Interviewer: The target is a DUF4158 domain-containing protein from uncultured Thiodictyon sp.

Target sequence: MKRCWDEQELIEHWTFFAAEQPLLGNRTDRGRIGVAVLLKFFRINARFPRYHGDVPGPVLAFVGEQLSVPPVVWFDYDLTGRSSKRDR

Starting nanobody: QVQLVESGGGLVQAGGSLRLSCAASGFTVSRGNMHWYRQAPGKEREWVAAILGRRGYTHYADSVKGRFTISRDNAKNTVYLQMNSLKPEDTAVYYCNVWVGSGGGYLGNYWGQGTQVTVSS

Computed backbone of the complex, before any changes:
């Protein structure tokens, strides 16, 4: 995906709204950041991430702050497992 | 527990100004993602503005950019929406919204009761 994001681009593409909260709300921190990233990543790229590093650090920091989830928790989300398939 | 109470709505002529307040309890506004939404009669609720996280990044719907300003006062635990150059199209009930979380748990979305804004021509 796009590797460089300024503040305005982050705000425009990676802000979460009330309608999106139900998709996140009944999960662990790992599940919440996982689904949140999958949702916005797909809307931007028309595909899902292939590996954890497909998502730039500034994006993870911006998403994590909104969710009150440490960005490193993203790397605990299983992108290849049954949880990822259900979250799609 | 978590409560949001909006105030400051009223009747105003086109071109006028109002400041809405959202008083929060049960969490700290400086750490939340605070939003304003509005709902006009017969329409779906639409997003208006946000102030995000500790850095306080602001974001606005295209229809209100340059006219509305979201801000917060941490000492009063309150979020504001300063509405300038009001138009009849801005007539709606305005709602405050927050996402609230704590370590190991998530409390979900919270909404205030709404405050009516009426802009006459």

Designer: All structures and outcomes here are computed predictions, plausible but unconfirmed by measurement.

Interviewer: Numbering each chain sequentially, what does Trp99Leu in the binder's CDR3 loop do?

Designer: Predicted binding is about the same, so the starting design remains the current lead. Tryptophan lies against target Phe16, Gln21, Leu24 and Leu67, while the smaller leucine meets Phe17 and Ala18. Binder Asn109 loses a hydrogen bond, but Tyr106 and Leu107 gain contacts, which may compensate.

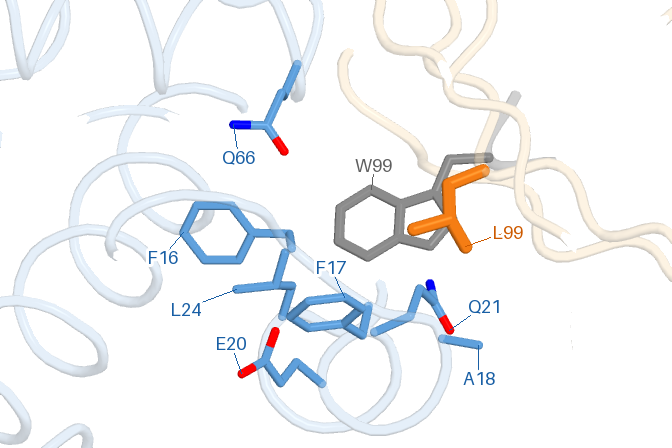
Trp99Leu, with the old side chain gray, the new one orange, and target residues including Phe16, Phe17, Ala18 and Gln21 blue. Each close-up shows one of several predicted models, with close polar atoms joined by dashes; the discussion ignores those that don't recur across predictions.

Interviewer: How about Tyr57Phe in CDR2 with Gly108Tyr in CDR3?

Designer: The pair weakens predicted binding and is dropped. Tyr57 rests on target Glu7, Ile11 and Phe62, and binder Gly108 only grazes the target's Gln21. The variant cannot be placed reliably, so contacts cannot tell us whether the missing hydroxyl or the added bulk is responsible.

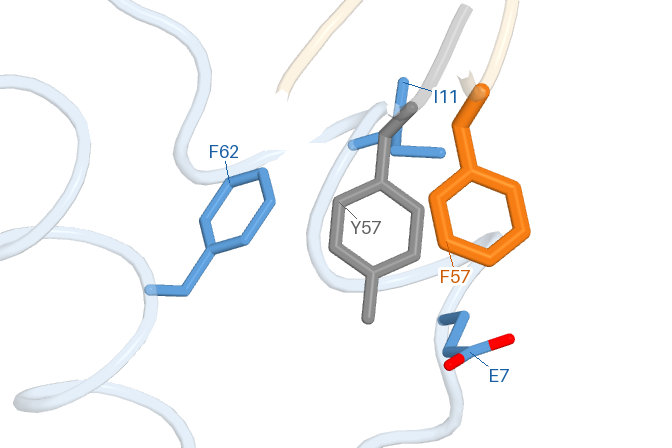
Tyr57Phe beside target Glu7, Ile11 and Phe62.

Interviewer: And Gly53Gln in CDR2 with Gly103Arg in CDR3?

Designer: Predicted binding is stronger, making this the current lead. Where glycine hardly reaches target Glu65, glutamine fits against Phe62, Glu65 and Gln66 and hydrogen-bonds to the Phe62 backbone. CDR3 contacts shift too: binder Gly105 and Leu107 gain backbone hydrogen bonds to target Arg32 and Gln21, while binder Asn109 loses its bond. Position 103 has no lasting contact before or after, so glutamine seems the likelier contributor, though neither change is tested alone.

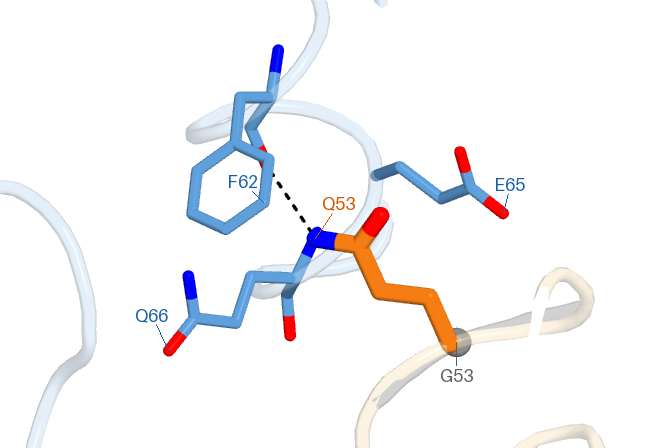
Gly53Gln with target Phe62, Glu65 and Gln66.

Interviewer: What happens with Asn33Asp in CDR1?

Designer: It makes predicted binding much weaker, so asparagine stays. Its amide hydrogen-bonds to the backbone of target Gln66, whereas the variant has no dependable pose. Aspartate is similar in shape but negatively charged and unable to donate a hydrogen bond, which may be costly beside a backbone carbonyl.

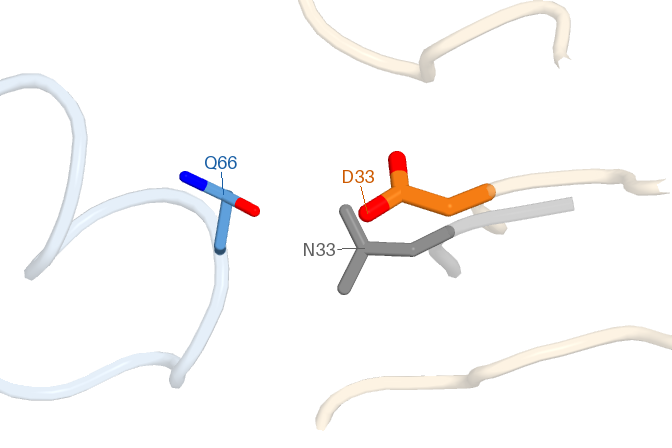
Asn33Asp next to target Gln66.

Interviewer: What about Tyr106Gln in CDR3?

Designer: Predicted binding is essentially unchanged, and the current lead stands. Tyrosine leans on target Asn26, while glutamine just brushes Arg32. The ring's contact apparently contributes little.

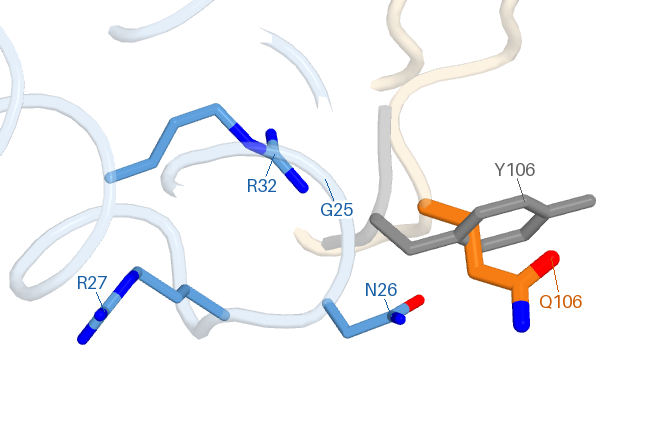
Tyr106Gln near target Asn26, Arg27 and Arg32.

Interviewer: Suppose Asn33Ile in CDR1 comes with Gln53Val in CDR2?

Designer: Then predicted binding is far weaker, and neither is kept. These nonpolar side chains cannot make the hydrogen bonds to the target's Gln66 and Phe62 backbones. Isoleucine only skims target Thr15, Phe16 and Gln66, and valine finds no consistent partner. Binder Arg54 also loses its bond to target Glu65, although binder His35 gains one to target Phe16. The lost polar contacts are a plausible cause, but the two changes cannot be separated here.

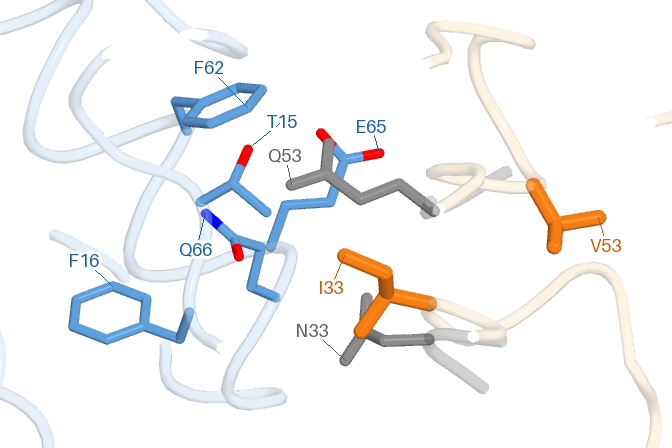
Asn33Ile and Gln53Val among target Thr15, Phe16, Phe62, Glu65 and Gln66.

Interviewer: How does Tyr106Gly in CDR3 fare?

Designer: There is no real difference in predicted binding, so tyrosine remains. Glycine gives up the packing on target Asn26 for a glancing contact with Arg32, and binder Leu107 loses its hydrogen bond to target Gln21. As with glutamine, the ring looks dispensable.

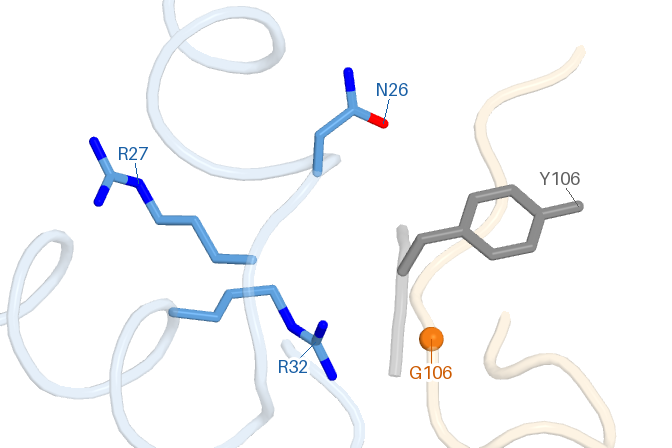
Tyr106Gly with target Asn26, Arg27 and Arg32.

Interviewer: And Leu52Ser in CDR2 together with Gly105Trp in CDR3?

Designer: Much weaker binding is predicted, and both are discarded. In the current lead, Leu52 touches target Thr15, and the binder's Gly105 backbone bonds to target Arg32. The variant's placement is uncertain. Serine may sacrifice nonpolar packing, or tryptophan may crowd a loop that relies on glycine's flexibility.

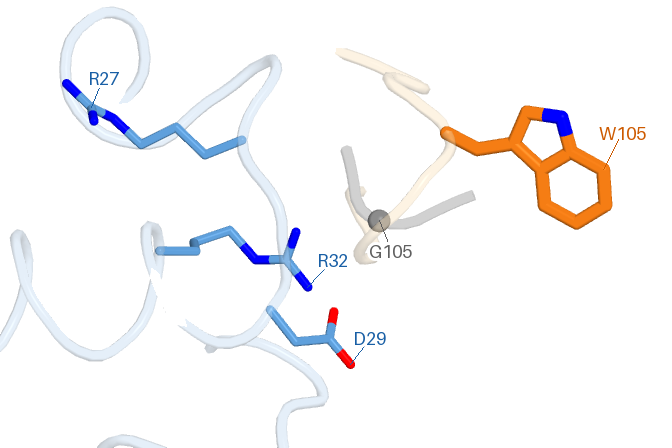
Gly105Trp, laid onto the earlier design's pose, near target Arg27, Asp29 and Arg32.

Interviewer: What do Leu52Met and Gln53Glu do in CDR2?

Designer: They leave predicted binding far weaker, so the current lead holds. Leucine contacts target Thr15 and glutamine bonds to the target's Phe62 backbone, but no trustworthy pose emerges for their replacements. Glutamate cannot donate that bond and might be repelled by target Glu65, though methionine could share the blame.

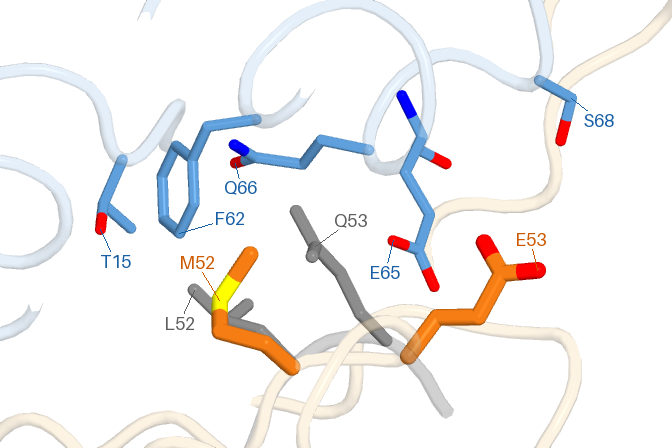
Leu52Met and Gln53Glu, overlaid on the earlier design's pose, with target Thr15, Phe62, Glu65 and Gln66.

Interviewer: What about Arg55Tyr in CDR2 plus Gly108Thr in CDR3?

Designer: Predicted binding weakens sharply, and neither change carries forward. Arg55 forms a salt bridge with target Glu7, while binder Gly108 now has no stable contact. Tyrosine cannot supply the positive charge, and threonine may constrain the loop. Without a reliable pose, both explanations are tentative.

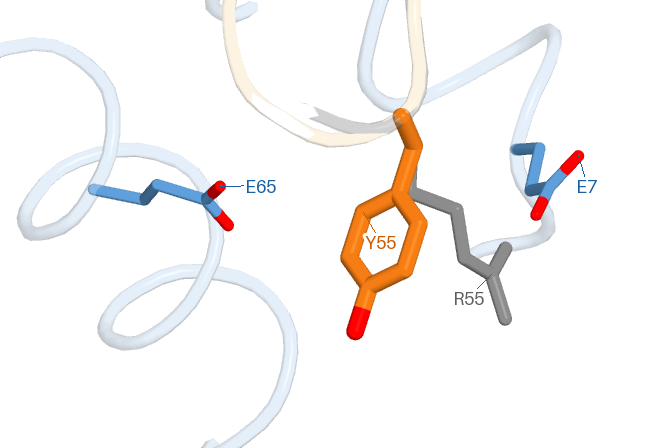
Arg55Tyr, placed on the earlier design's pose, with target Glu7 and Glu65.

Interviewer: What does Trp99Leu in CDR3 do on the current lead?

Designer: This time predicted binding is stronger, and the change is kept. Leucine retains tryptophan's contacts with target Phe17, Ala18 and Gln21 but gives up Phe16 and Leu24. Other binder residues take those over: His35 bonds to the target's Phe16 backbone and meets Phe17, and binder Leu107 reaches target Leu24. The smaller side chain may let its neighbours settle closer. Since the same change is neutral in the starting design, its benefit seems to depend on binder Gln53, Arg103 or both.

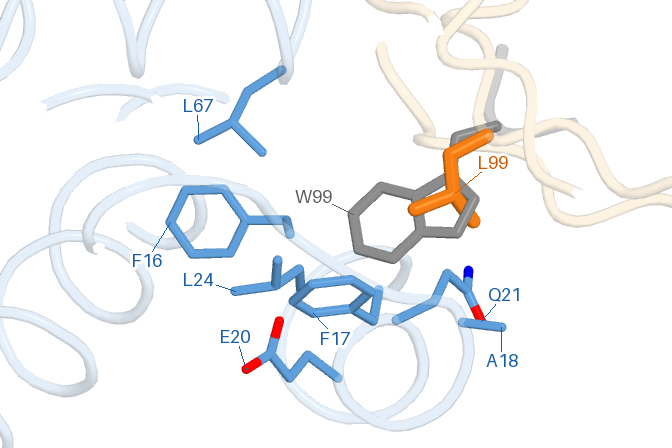
Trp99Leu among target Phe16, Phe17, Ala18, Gln21 and Leu24.

Interviewer: And Gln53Pro in CDR2 with Gly101Arg in CDR3?

Designer: Together they strengthen predicted binding, and both join the current lead. Proline loses glutamine's hydrogen bond and packs only against target Gln66. Glycine scarcely meets target Ser68, whereas arginine lies against it, bonds to its backbone and forms a salt bridge with Asp29, despite the target's positive Arg32 nearby. Binder Asn33 now bonds to the target's Phe16 backbone and Gln66 side chain, and binder Leu52 trades target Thr15 for Phe62. Arginine's contacts could explain the gain, but so could a reshaped CDR2.

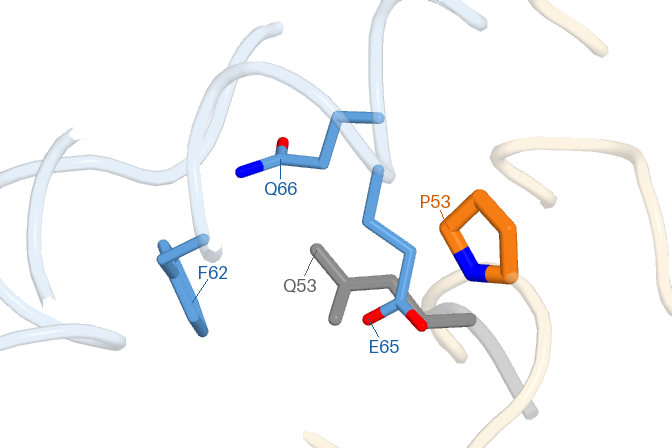
Gln53Pro beside target Phe62, Glu65 and Gln66.

Interviewer: How do Tyr106Phe and Leu107Gln in CDR3 turn out?

Designer: Predicted binding is weaker, so they are set aside. Phenylalanine keeps target Asn26 but loses Arg27. Glutamine preserves the backbone bond to target Gln21 and adds a hydrogen bond to Arg32, but gives up leucine's packing on Leu24 and Leu67. Binder Gly105 also loses its bond to target Arg32. Given the earlier tolerance at binder position 106, losing the leucine's hydrophobic contacts is the likelier cause.

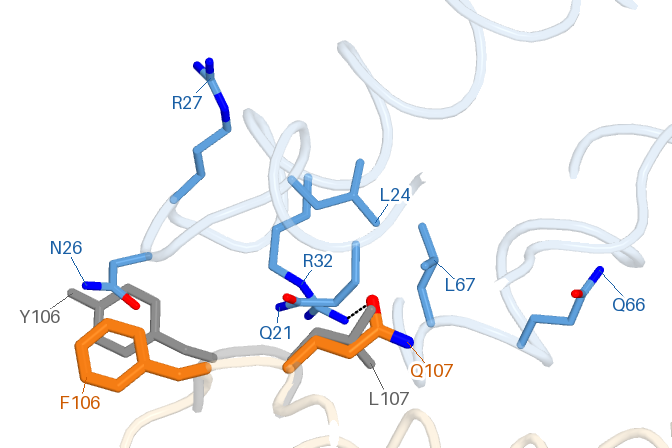
Tyr106Phe and Leu107Gln with target Gln21, Leu24, Asn26, Arg27, Arg32 and Leu67.

Interviewer: What about Arg101Phe, also in CDR3?

Designer: Weaker binding is predicted, and arginine stays. The ring rests against target Arg32 and Ser68 but makes neither the Asp29 salt bridge nor the Ser68 hydrogen bond. Binder Tyr106 also loses touch with target Arg27. This single change suggests that arginine's polar contacts outweigh any repulsion from the neighbouring positive charge.

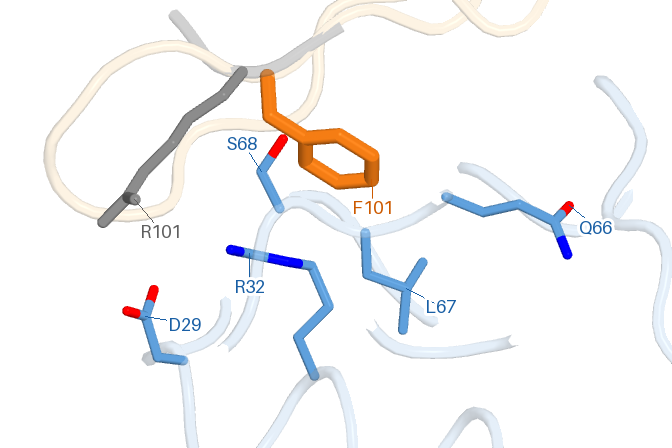
Arg101Phe near target Asp29, Arg32 and Ser68.

Interviewer: And Tyr57Lys in CDR2?

Designer: Predicted binding becomes much weaker, so tyrosine is retained. Its ring covers target Glu7, Ile11 and Phe62, while the lysine variant has no well-defined placement. A flexible, charged chain probably cannot replace that broad packing surface, even with a glutamate close by.

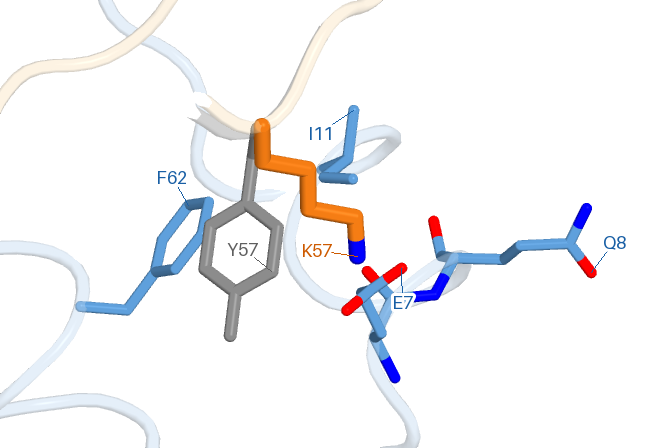
Tyr57Lys, laid onto the earlier design's pose, with target Glu7, Ile11 and Phe62.

Interviewer: What comes of Asn33Ile in CDR1 with Asn109Ser in CDR3?

Designer: Predicted binding stays roughly level, and the current lead is unchanged. Isoleucine exchanges hydrogen bonds with target Phe16 and Gln66 for packing on Gln66. Serine touches target Gln21 as asparagine does, and binder Leu99 picks up target Phe16. The hydrogen bonds thus seem replaceable here, so the earlier loss with Asn33Ile may reflect its partner Gln53Val or the different surroundings.

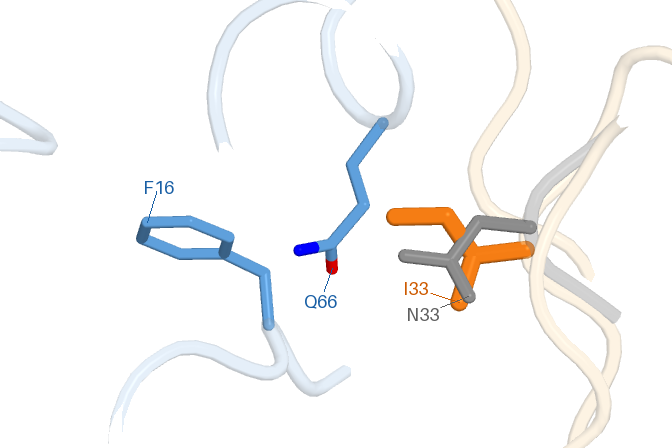
Asn33Ile beside target Phe16 and Gln66.

Interviewer: Which design is best overall?

Designer: The current lead, whose predicted binding is far stronger than the starting design's, with a confidently modelled interface. Relative to the start, it carries Gly53Pro, Trp99Leu, Gly101Arg and Gly103Arg.

Final sequence: QVQLVESGGGLVQAGGSLRLSCAASGFTVSRGNMHWYRQAPGKEREWVAAILPRRGYTHYADSVKGRFTISRDNAKNTVYLQMNSLKPEDTAVYYCNVLVRSRGGYLGNYWGQGTQVTVSS

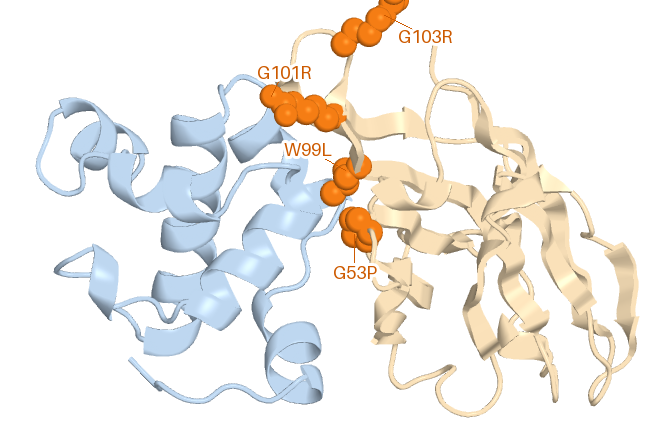
The final complex, with the target pale blue, the binder pale orange and side chains that differ from the start as orange spheres.

Interviewer: So what does this target want from a binder?

Designer: The predictions favor hydrophobic packing flanked by well-placed polar groups. Single changes support the binder's aromatic Tyr57 against target Ile11 and Phe62, its compact Leu99 against target Phe17 and Gln21, and its positive Arg101 reaching target Asp29 and Ser68. Paired changes suggest, less firmly, keeping binder Leu52, Arg55 and Gly105, along with Leu107 against the target's Leu24 and Leu67. Binder His35, Tyr37, Trp47 and Trp111 line the target's Phe16 to Ala18 stretch, though no variant tests them.

Binder position 53 accommodates glutamine or proline, 33 takes asparagine or, in the final setting, isoleucine, and 106 is permissive. The predictions disfavor aspartate at 33, lysine at 57 and phenylalanine at 101. With only paired changes as evidence, they also caution against glutamate or valine at 53, a polar residue at 107, and replacing the glycines at 105 and 108.